Redesigning a nanobody against a Natronoarchaeum DUF7344 protein

The starting design is a nanobody modelled against a largely helical face of a DUF7344 domain-containing protein from Natronoarchaeum. The structures and binding effects here are computed, not measured, and may be mistaken.

Target sequence: MSVTRFADDRALSEATLTSVVDPRRRAVLAALQGEQTVVDRRDLAAKVAAVENDAAPAAVEADAVDDVLLTLHHVHLPKLDDAGYLTYDTEENEIEPRTADVGEPPLLAEF

Starting nanobody: DVQLVESGGGLVQAGGSLGLSCAASGTLGESNIIGWYRQAPGKQREMVATSGSRRNPFYADSAKGRFTISRDNAKNTVYLQMNSLKPEDTAVYYCNYTRLTSTTFSRRYWGQGTQVTVSS

The two are predicted to dock like this:
């Protein structure tokens, strides 16, 4: 296993894959698919929580949304921003998808 | 196996200030989020401010501009400076330590809470 000739490309591909291996980060990207405008952070967290709890959004407990929101702010949104999948605006608490700058993540096609 | 000791609550007049502190001890993980939640009577507990490994703290909209969270990693202590307090800030404030162990599960530890009462 080694494509030393394309080590930089492999490193970038592995970084991209690592960014989307996490099930919660995949759920974030799936929730943003097709969005052309900014998305509110709490609305995004509610969508992710609904998927993770296999429930309608109205049935998702506020605690579950808060748990997702906590990890989105501190972990997942910064990592996805770093990887170029989105821009996370912590002043306005908004997410802007960056579909034009980055190809579709490999794992989103499997959702 | 994580213990949290809160201090600094009390009674203050509207417009006043209070500082809260929370010292964490025990088996502390490498990746953690420490912060403050509050619960007013008859309401659900809500996040107020949290500090993680990155330098960008979380603030609820109601706290933004008035509250400041800071963290002393050497002491494993987090502080919440609350300024321009309003009667609606009256609540029990809980320290929370959250350790991420998986993508859909985080181990959470709660302090006993400290009462903050803001008189109108």
């Amino acid at each position: 296993m080694s494509v030393t000739r394309f080590a930089d490309d492999r490193a970038l591909s592995e970084a991209t894959l690592t960014s989307v291996v996490d099930p919660r980060r995949r759920a974030v990207l799936a929730a943003l698919q097709g969005e052309q405008t900014v998305v509110d952070r709490r609305d995004l967290a509610a969508k992710v929580a609904a998927v993770e709890n296999d429930a309608a959004p109205a049935a998702v407990e506020a605690d579950a949304v808060d748990d997702v929101l906590l990890t989105l702010h501190h972990v997942h949104l910064p990592k996805l921003d770093d990887a170029g999948y989105l821009t996370y605006d912590t002043e306005e608490n908004e997410i802007e998808p960056r579909t034009a700058d980055v190809g579709e993540p490999p794992l989103l096609a499997e959702f | 196996d994580v213990q949290l000791v809160e201090s600094g609550g009390g009674l203050v007049q509207a417009g006043g200030s209070l500082g809260l502190s929370c010292a964490a001890s025990g088996t502390l993980g490498e990746s953690n989020i420490i912060g403050w939640y509050r619960q007013a009577p008859g309401k659900q507990r809500e996040m107020v401010a949290t500090s993680g490994s990155r330098r960008n703290p979380f603030y609820a909209d109601s706290a933004k501009g008035r509250f400041t969270i800071s963290r002393d990693n050497a002491k494993n202590t987090v502080y919440l400076q609350m300024n321009s307090l309003k009667p609606e800030d009256t609540a029990v404030y809980y320290c929370n330590y959250t350790r991420l162990t998986s993508t859909t599960f985080s181990r959470r530890y709660w302090g006993q809470g400290t009462q903050v009462t803001v008189s109108s």

Numbering runs sequentially along each chain and follows no antibody scheme. The binder's Ile33 in CDR1 and Thr50 in CDR2 rest against target Leu70 and His74. Further along CDR2, the backbone hydrogen-bonds to target His73, and Arg54 forms a salt bridge with target Asp82. From CDR3, Leu100 meets target Val75 and Arg108 pairs with target Asp67. Each variant is built on the best design so far, the incumbent, and compared with it.

The first variant, I33V/N56D/L100G, ranks worse. It trims the binder side chains that cover target Leu70, His74 and Val75, and puts a charge where Asn56 hydrogen-bonds to target Thr90. Lost hydrophobic contact is a plausible cost, but the variant has no reliable pose to inspect.

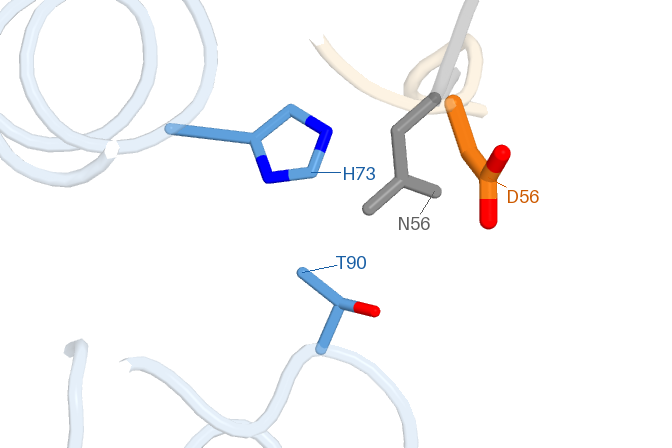
N56D near target His73 and Thr90, with the old side chain gray, the new one orange and target residues blue. Throughout, dashed lines are the polar contacts of just the one model drawn; the description keeps to bonds found in a majority of the models.

I34V/N56P/F58L/T103S ranks about the same and is not kept. In CDR2, Pro56 retains the backbone bond to target His73 but loses Thr90, while Leu58 gives up target Arg41 and its own bond to His73. Ser103 in CDR3 gains hydrogen bonds to target Asp22 and Arg24, and binder position 34 has no steady contact either way. Gains and losses may be cancelling.

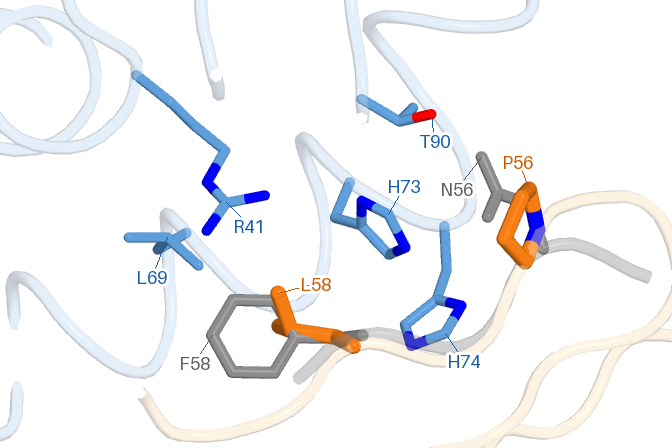
F58L and N56P with target Arg41, Leu69, His73, His74 and Thr90.

With T50G/G52N/N56G, predicted affinity falls sharply. The new CDR2 glycines remove side chains that hydrogen-bond to target His74 and Thr90, and Asn52 adds bulk beside that histidine. No dependable pose emerges, so the blame cannot be divided.

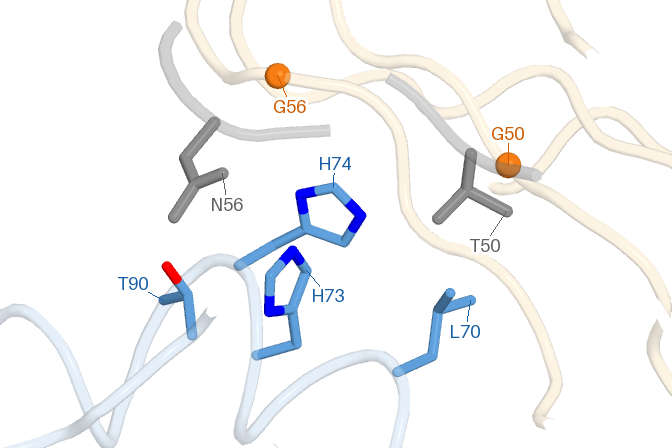
N56G and T50G with target Leu70, His73, His74 and Thr90.

F58L alone ranks far better and becomes the incumbent. The phenylalanine lies against target Arg41, Leu69 and His73, whereas the leucine touches Leu69, Leu70 and His73. Binder Gly52 gains a backbone bond to target His74 and Leu100 reaches target Thr71, though framework Met47 leaves Leu70. The smaller, branched side chain probably lets CDR2 settle better against the helix. Its companions in the earlier combination evidently offset that benefit.

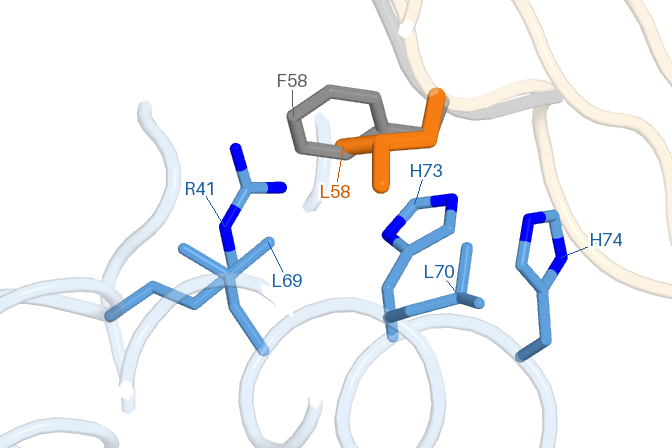
F58L with target Arg41, Leu69, Leu70, His73 and His74.

I33L/R55S/S102F/R108Y is strongly disfavored by the calculation, and its placement is uncertain. Binder positions 55 and 102 have no steady contacts to lose. The likelier culprits are Tyr108, which cannot form the salt bridge to target Asp67, and Leu33, which changes the shape presented to target Leu70 and His74.

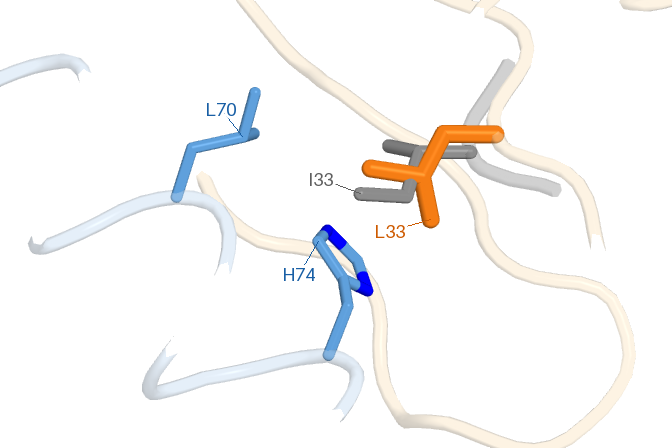
I33L beside target Leu70 and His74.

R54L leaves predicted affinity essentially unchanged and is set aside. Leucine keeps the contact with target Pro78 and adds Lys79, while the binder's neighboring Arg55 takes over the salt bridge to target Asp82. That handover may explain why the charge at 54 is dispensable.

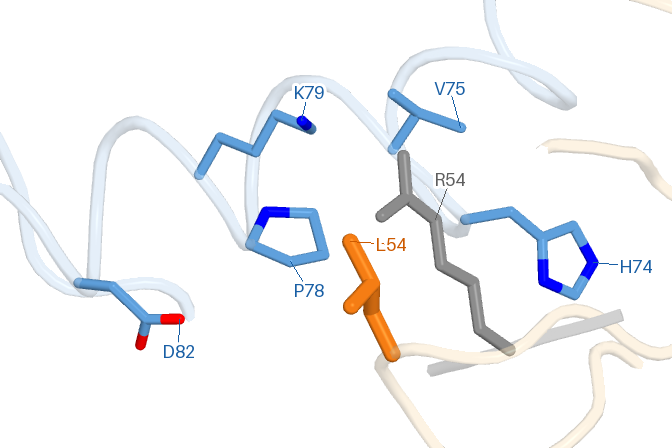
R54L with target His74, Val75, Pro78, Lys79 and Asp82.

I33L/G52S/R54P/F105Y brings a large predicted loss. Binder Leu33 still touches target Leu70 and His74, Ser52 hydrogen-bonds to that histidine, and Tyr105 adds a contact with that leucine. Pro54, however, abandons target Pro78 and Asp82, and this time no replacement salt bridge appears. That may contribute, as may strain in CDR2, but no change is isolated.

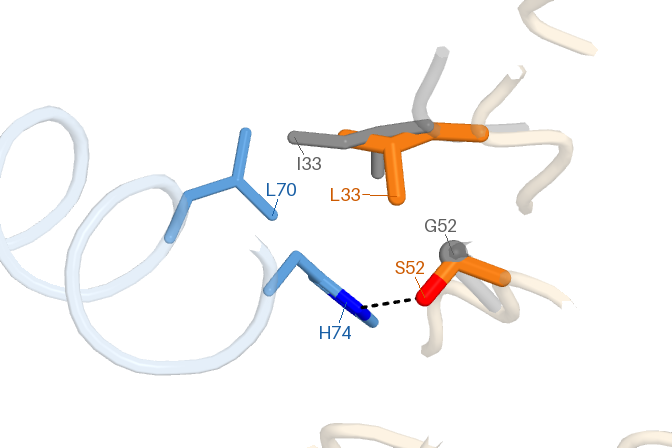
I33L and G52S beside target Leu70 and His74.

I33H/R54H/R55K ranks far worse and cannot be placed with confidence. A polar ring replaces the isoleucine against target Leu70 and His74, and a mostly neutral histidine is a poor substitute for arginine opposite target Asp82. Either could be responsible.

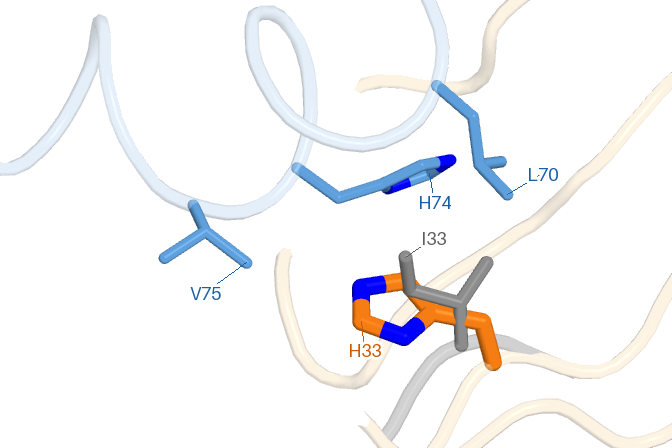
I33H with target Leu70, His74 and Val75.

F105A makes no appreciable difference to the ranking, so the incumbent stands. Removing this CDR3 ring loses its contact with target Thr71, which suggests that the contact is worth little.

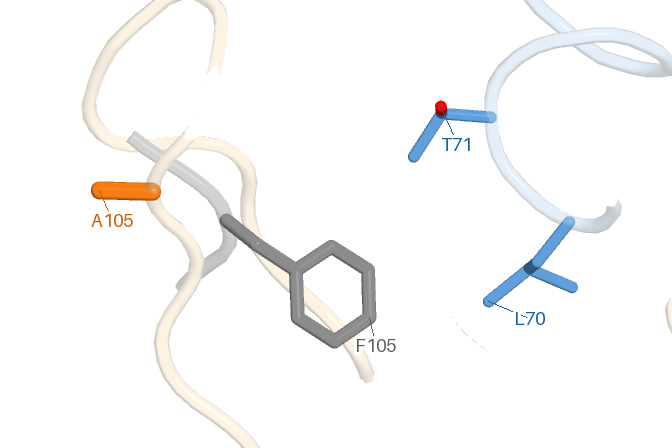
F105A near target Leu70 and Thr71.

I33D/T50W/G52H is expected to hurt badly. There is no trustworthy pose, but all these binder positions face target His74. Aspartate would bring charge against the hydrophobic target Leu70, while tryptophan and histidine would probably crowd a space occupied by threonine and glycine.

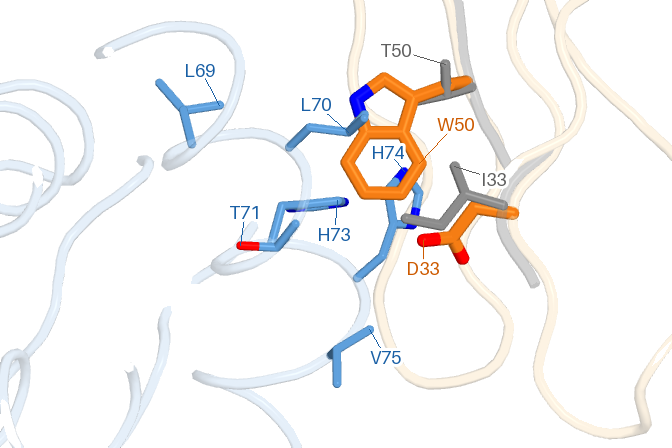
T50W and I33D, laid onto the earlier design's pose, with target Leu70, His74 and neighboring residues.

Predicted affinity rises with L58M/T103S/T104P, the new incumbent. Met58 keeps target Leu70 and His73 while releasing Leu69. In CDR3, Ser103 trades a glancing touch on target Pro23 for a hydrogen bond to Asp22, and Pro104 newly meets target Glu52. Binder Ile33 and Thr98 also gain contacts, with target Thr71 and Leu70 respectively. Better seating of CDR3 is a reasonable reading, though the credit belongs to the set.

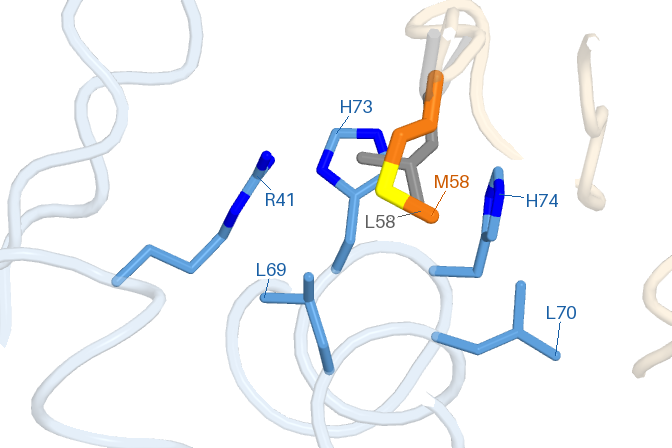
L58M with target Arg41, Leu69, Leu70, His73 and His74.

N56P by itself ranks worse. The backbone bond to target His73 survives, but the contact with Thr90 goes. Binder Arg55 picks up target Pro78 and a salt bridge to Asp81, so the contacts alone do not clearly explain the loss.

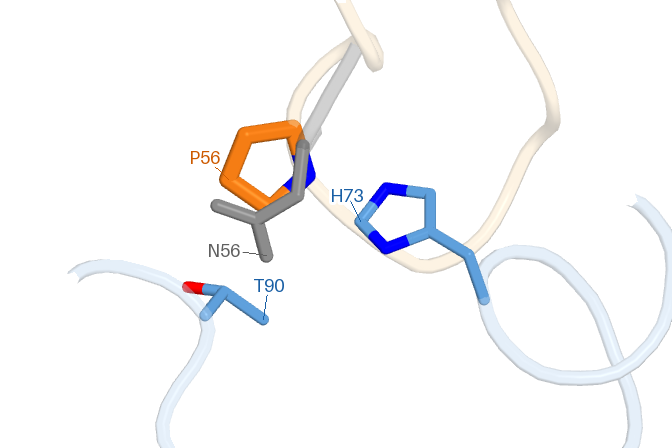
N56P beside target His73 and Thr90.

The calculation is indifferent to S103Q, which is not carried forward. Glutamine loses the hydrogen bond to target Asp22, while binder Phe105 comes to rest against target Pro23, Arg24 and Glu52. CDR3 seems able to exchange one peripheral contact for another.

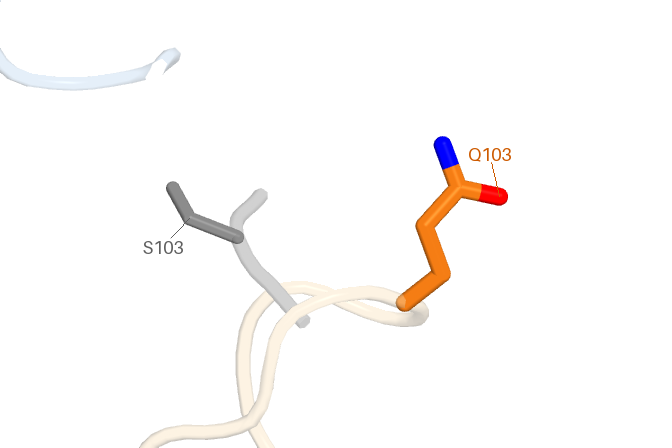
S103Q, with the old binder laid onto the new pose and no target residue close enough to draw.

R54L/N56P/S106T/R108K gives a predicted gain and takes over as incumbent. Leu54 covers target Pro78, and binder Arg55 now lies against that proline too, bridging to both target Asp81 and Asp82. Pro56 holds the backbone bond to target His73. In CDR3, Lys108 preserves the pairing with target Asp67, and Thr106 only grazes target Thr71. Singly, R54L is neutral on an earlier incumbent and N56P is disfavored, so they may cooperate in positioning Arg55, although the CDR3 changes could also matter.

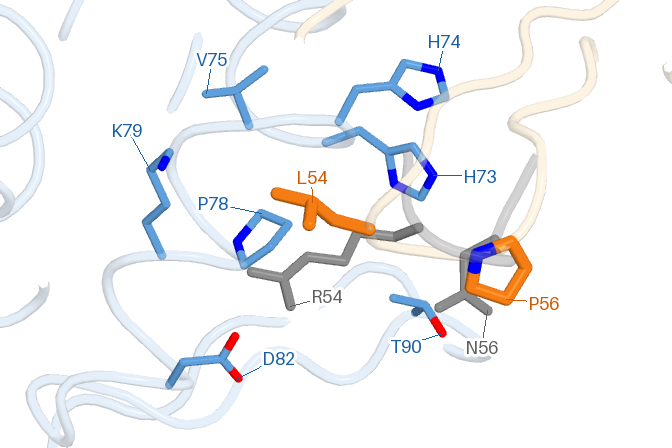
R54L and N56P with target residues including His73, Pro78, Asp82 and Thr90.

For S31R/P57V/F105T, predicted affinity falls steeply. Arg31 in CDR1 brings a positive charge close to target Lys79, where serine makes no steady contact, and binder Arg55 loses target Thr90. Binder positions 57 and 105 have little or no contact before or after. Repulsion is the most apparent explanation, but removing the proline could also loosen CDR2.

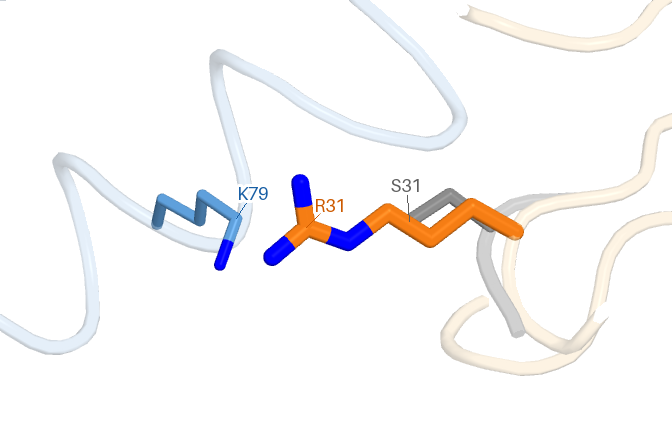
S31R near target Lys79.

G52N is disfavored by the calculation. The asparagine touches target His74 and hydrogen-bonds to its backbone, yet binder Leu54 loses target Pro78, and Arg55 loses target Asp81 and Thr90. Making room for a side chain here appears to displace the adjoining part of CDR2.

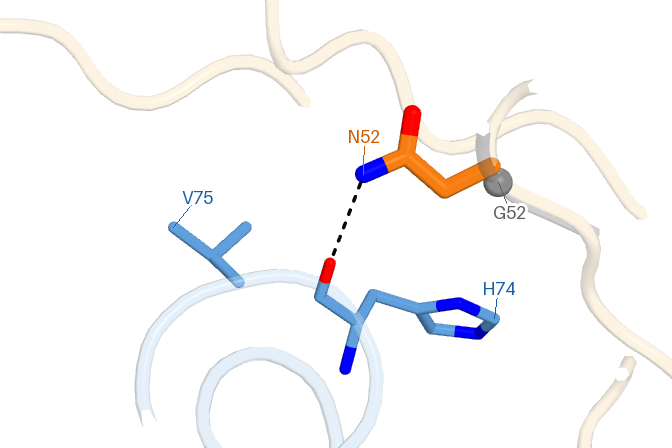
G52N beside target His74 and Val75.

The best design overall therefore carries R54L/N56P/F58M/T103S/T104P/S106T/R108K relative to the start. It ranks far better than the starting nanobody, and its interface is confidently predicted.

Final nanobody: DVQLVESGGGLVQAGGSLGLSCAASGTLGESNIIGWYRQAPGKQREMVATSGSLRPPMYADSAKGRFTISRDNAKNTVYLQMNSLKPEDTAVYYCNYTRLTSSPFTRKYWGQGTQVTVSS

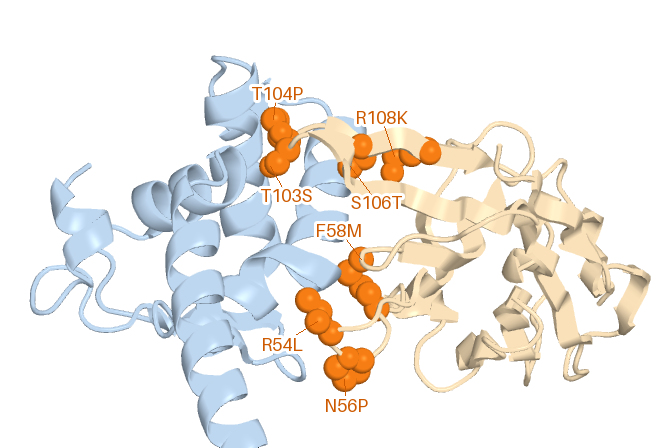
The final complex, with the target pale blue, the binder pale orange and side chains that differ from the start as orange spheres.

The predictions favor a binder that fits closely around target Leu70, His73 and His74. On the binder, that means hydrophobic Ile33, small hydrogen-bonding Thr50, glycine at 52, and leucine or methionine in preference to phenylalanine at 58, with the CDR2 backbone bonding to both histidines. Around this center, they favor nonpolar cover for target Pro78 from position 54, an arginine at 54 or 55 facing the target's Asp81 and Asp82 patch, and a positive side chain at 108 opposite target Asp67. Binder Thr98 and Leu100 complete the contact with the helix, while 103 and 105 are more forgiving.

The changes to avoid are added bulk at binder position 52 and, on the evidence of combined changes only, replacement of Ile33 or Thr50, proline at 54, and a positive charge at 31 near target Lys79. Proline at 56 is favored only in company, so it is best judged together with its neighbors.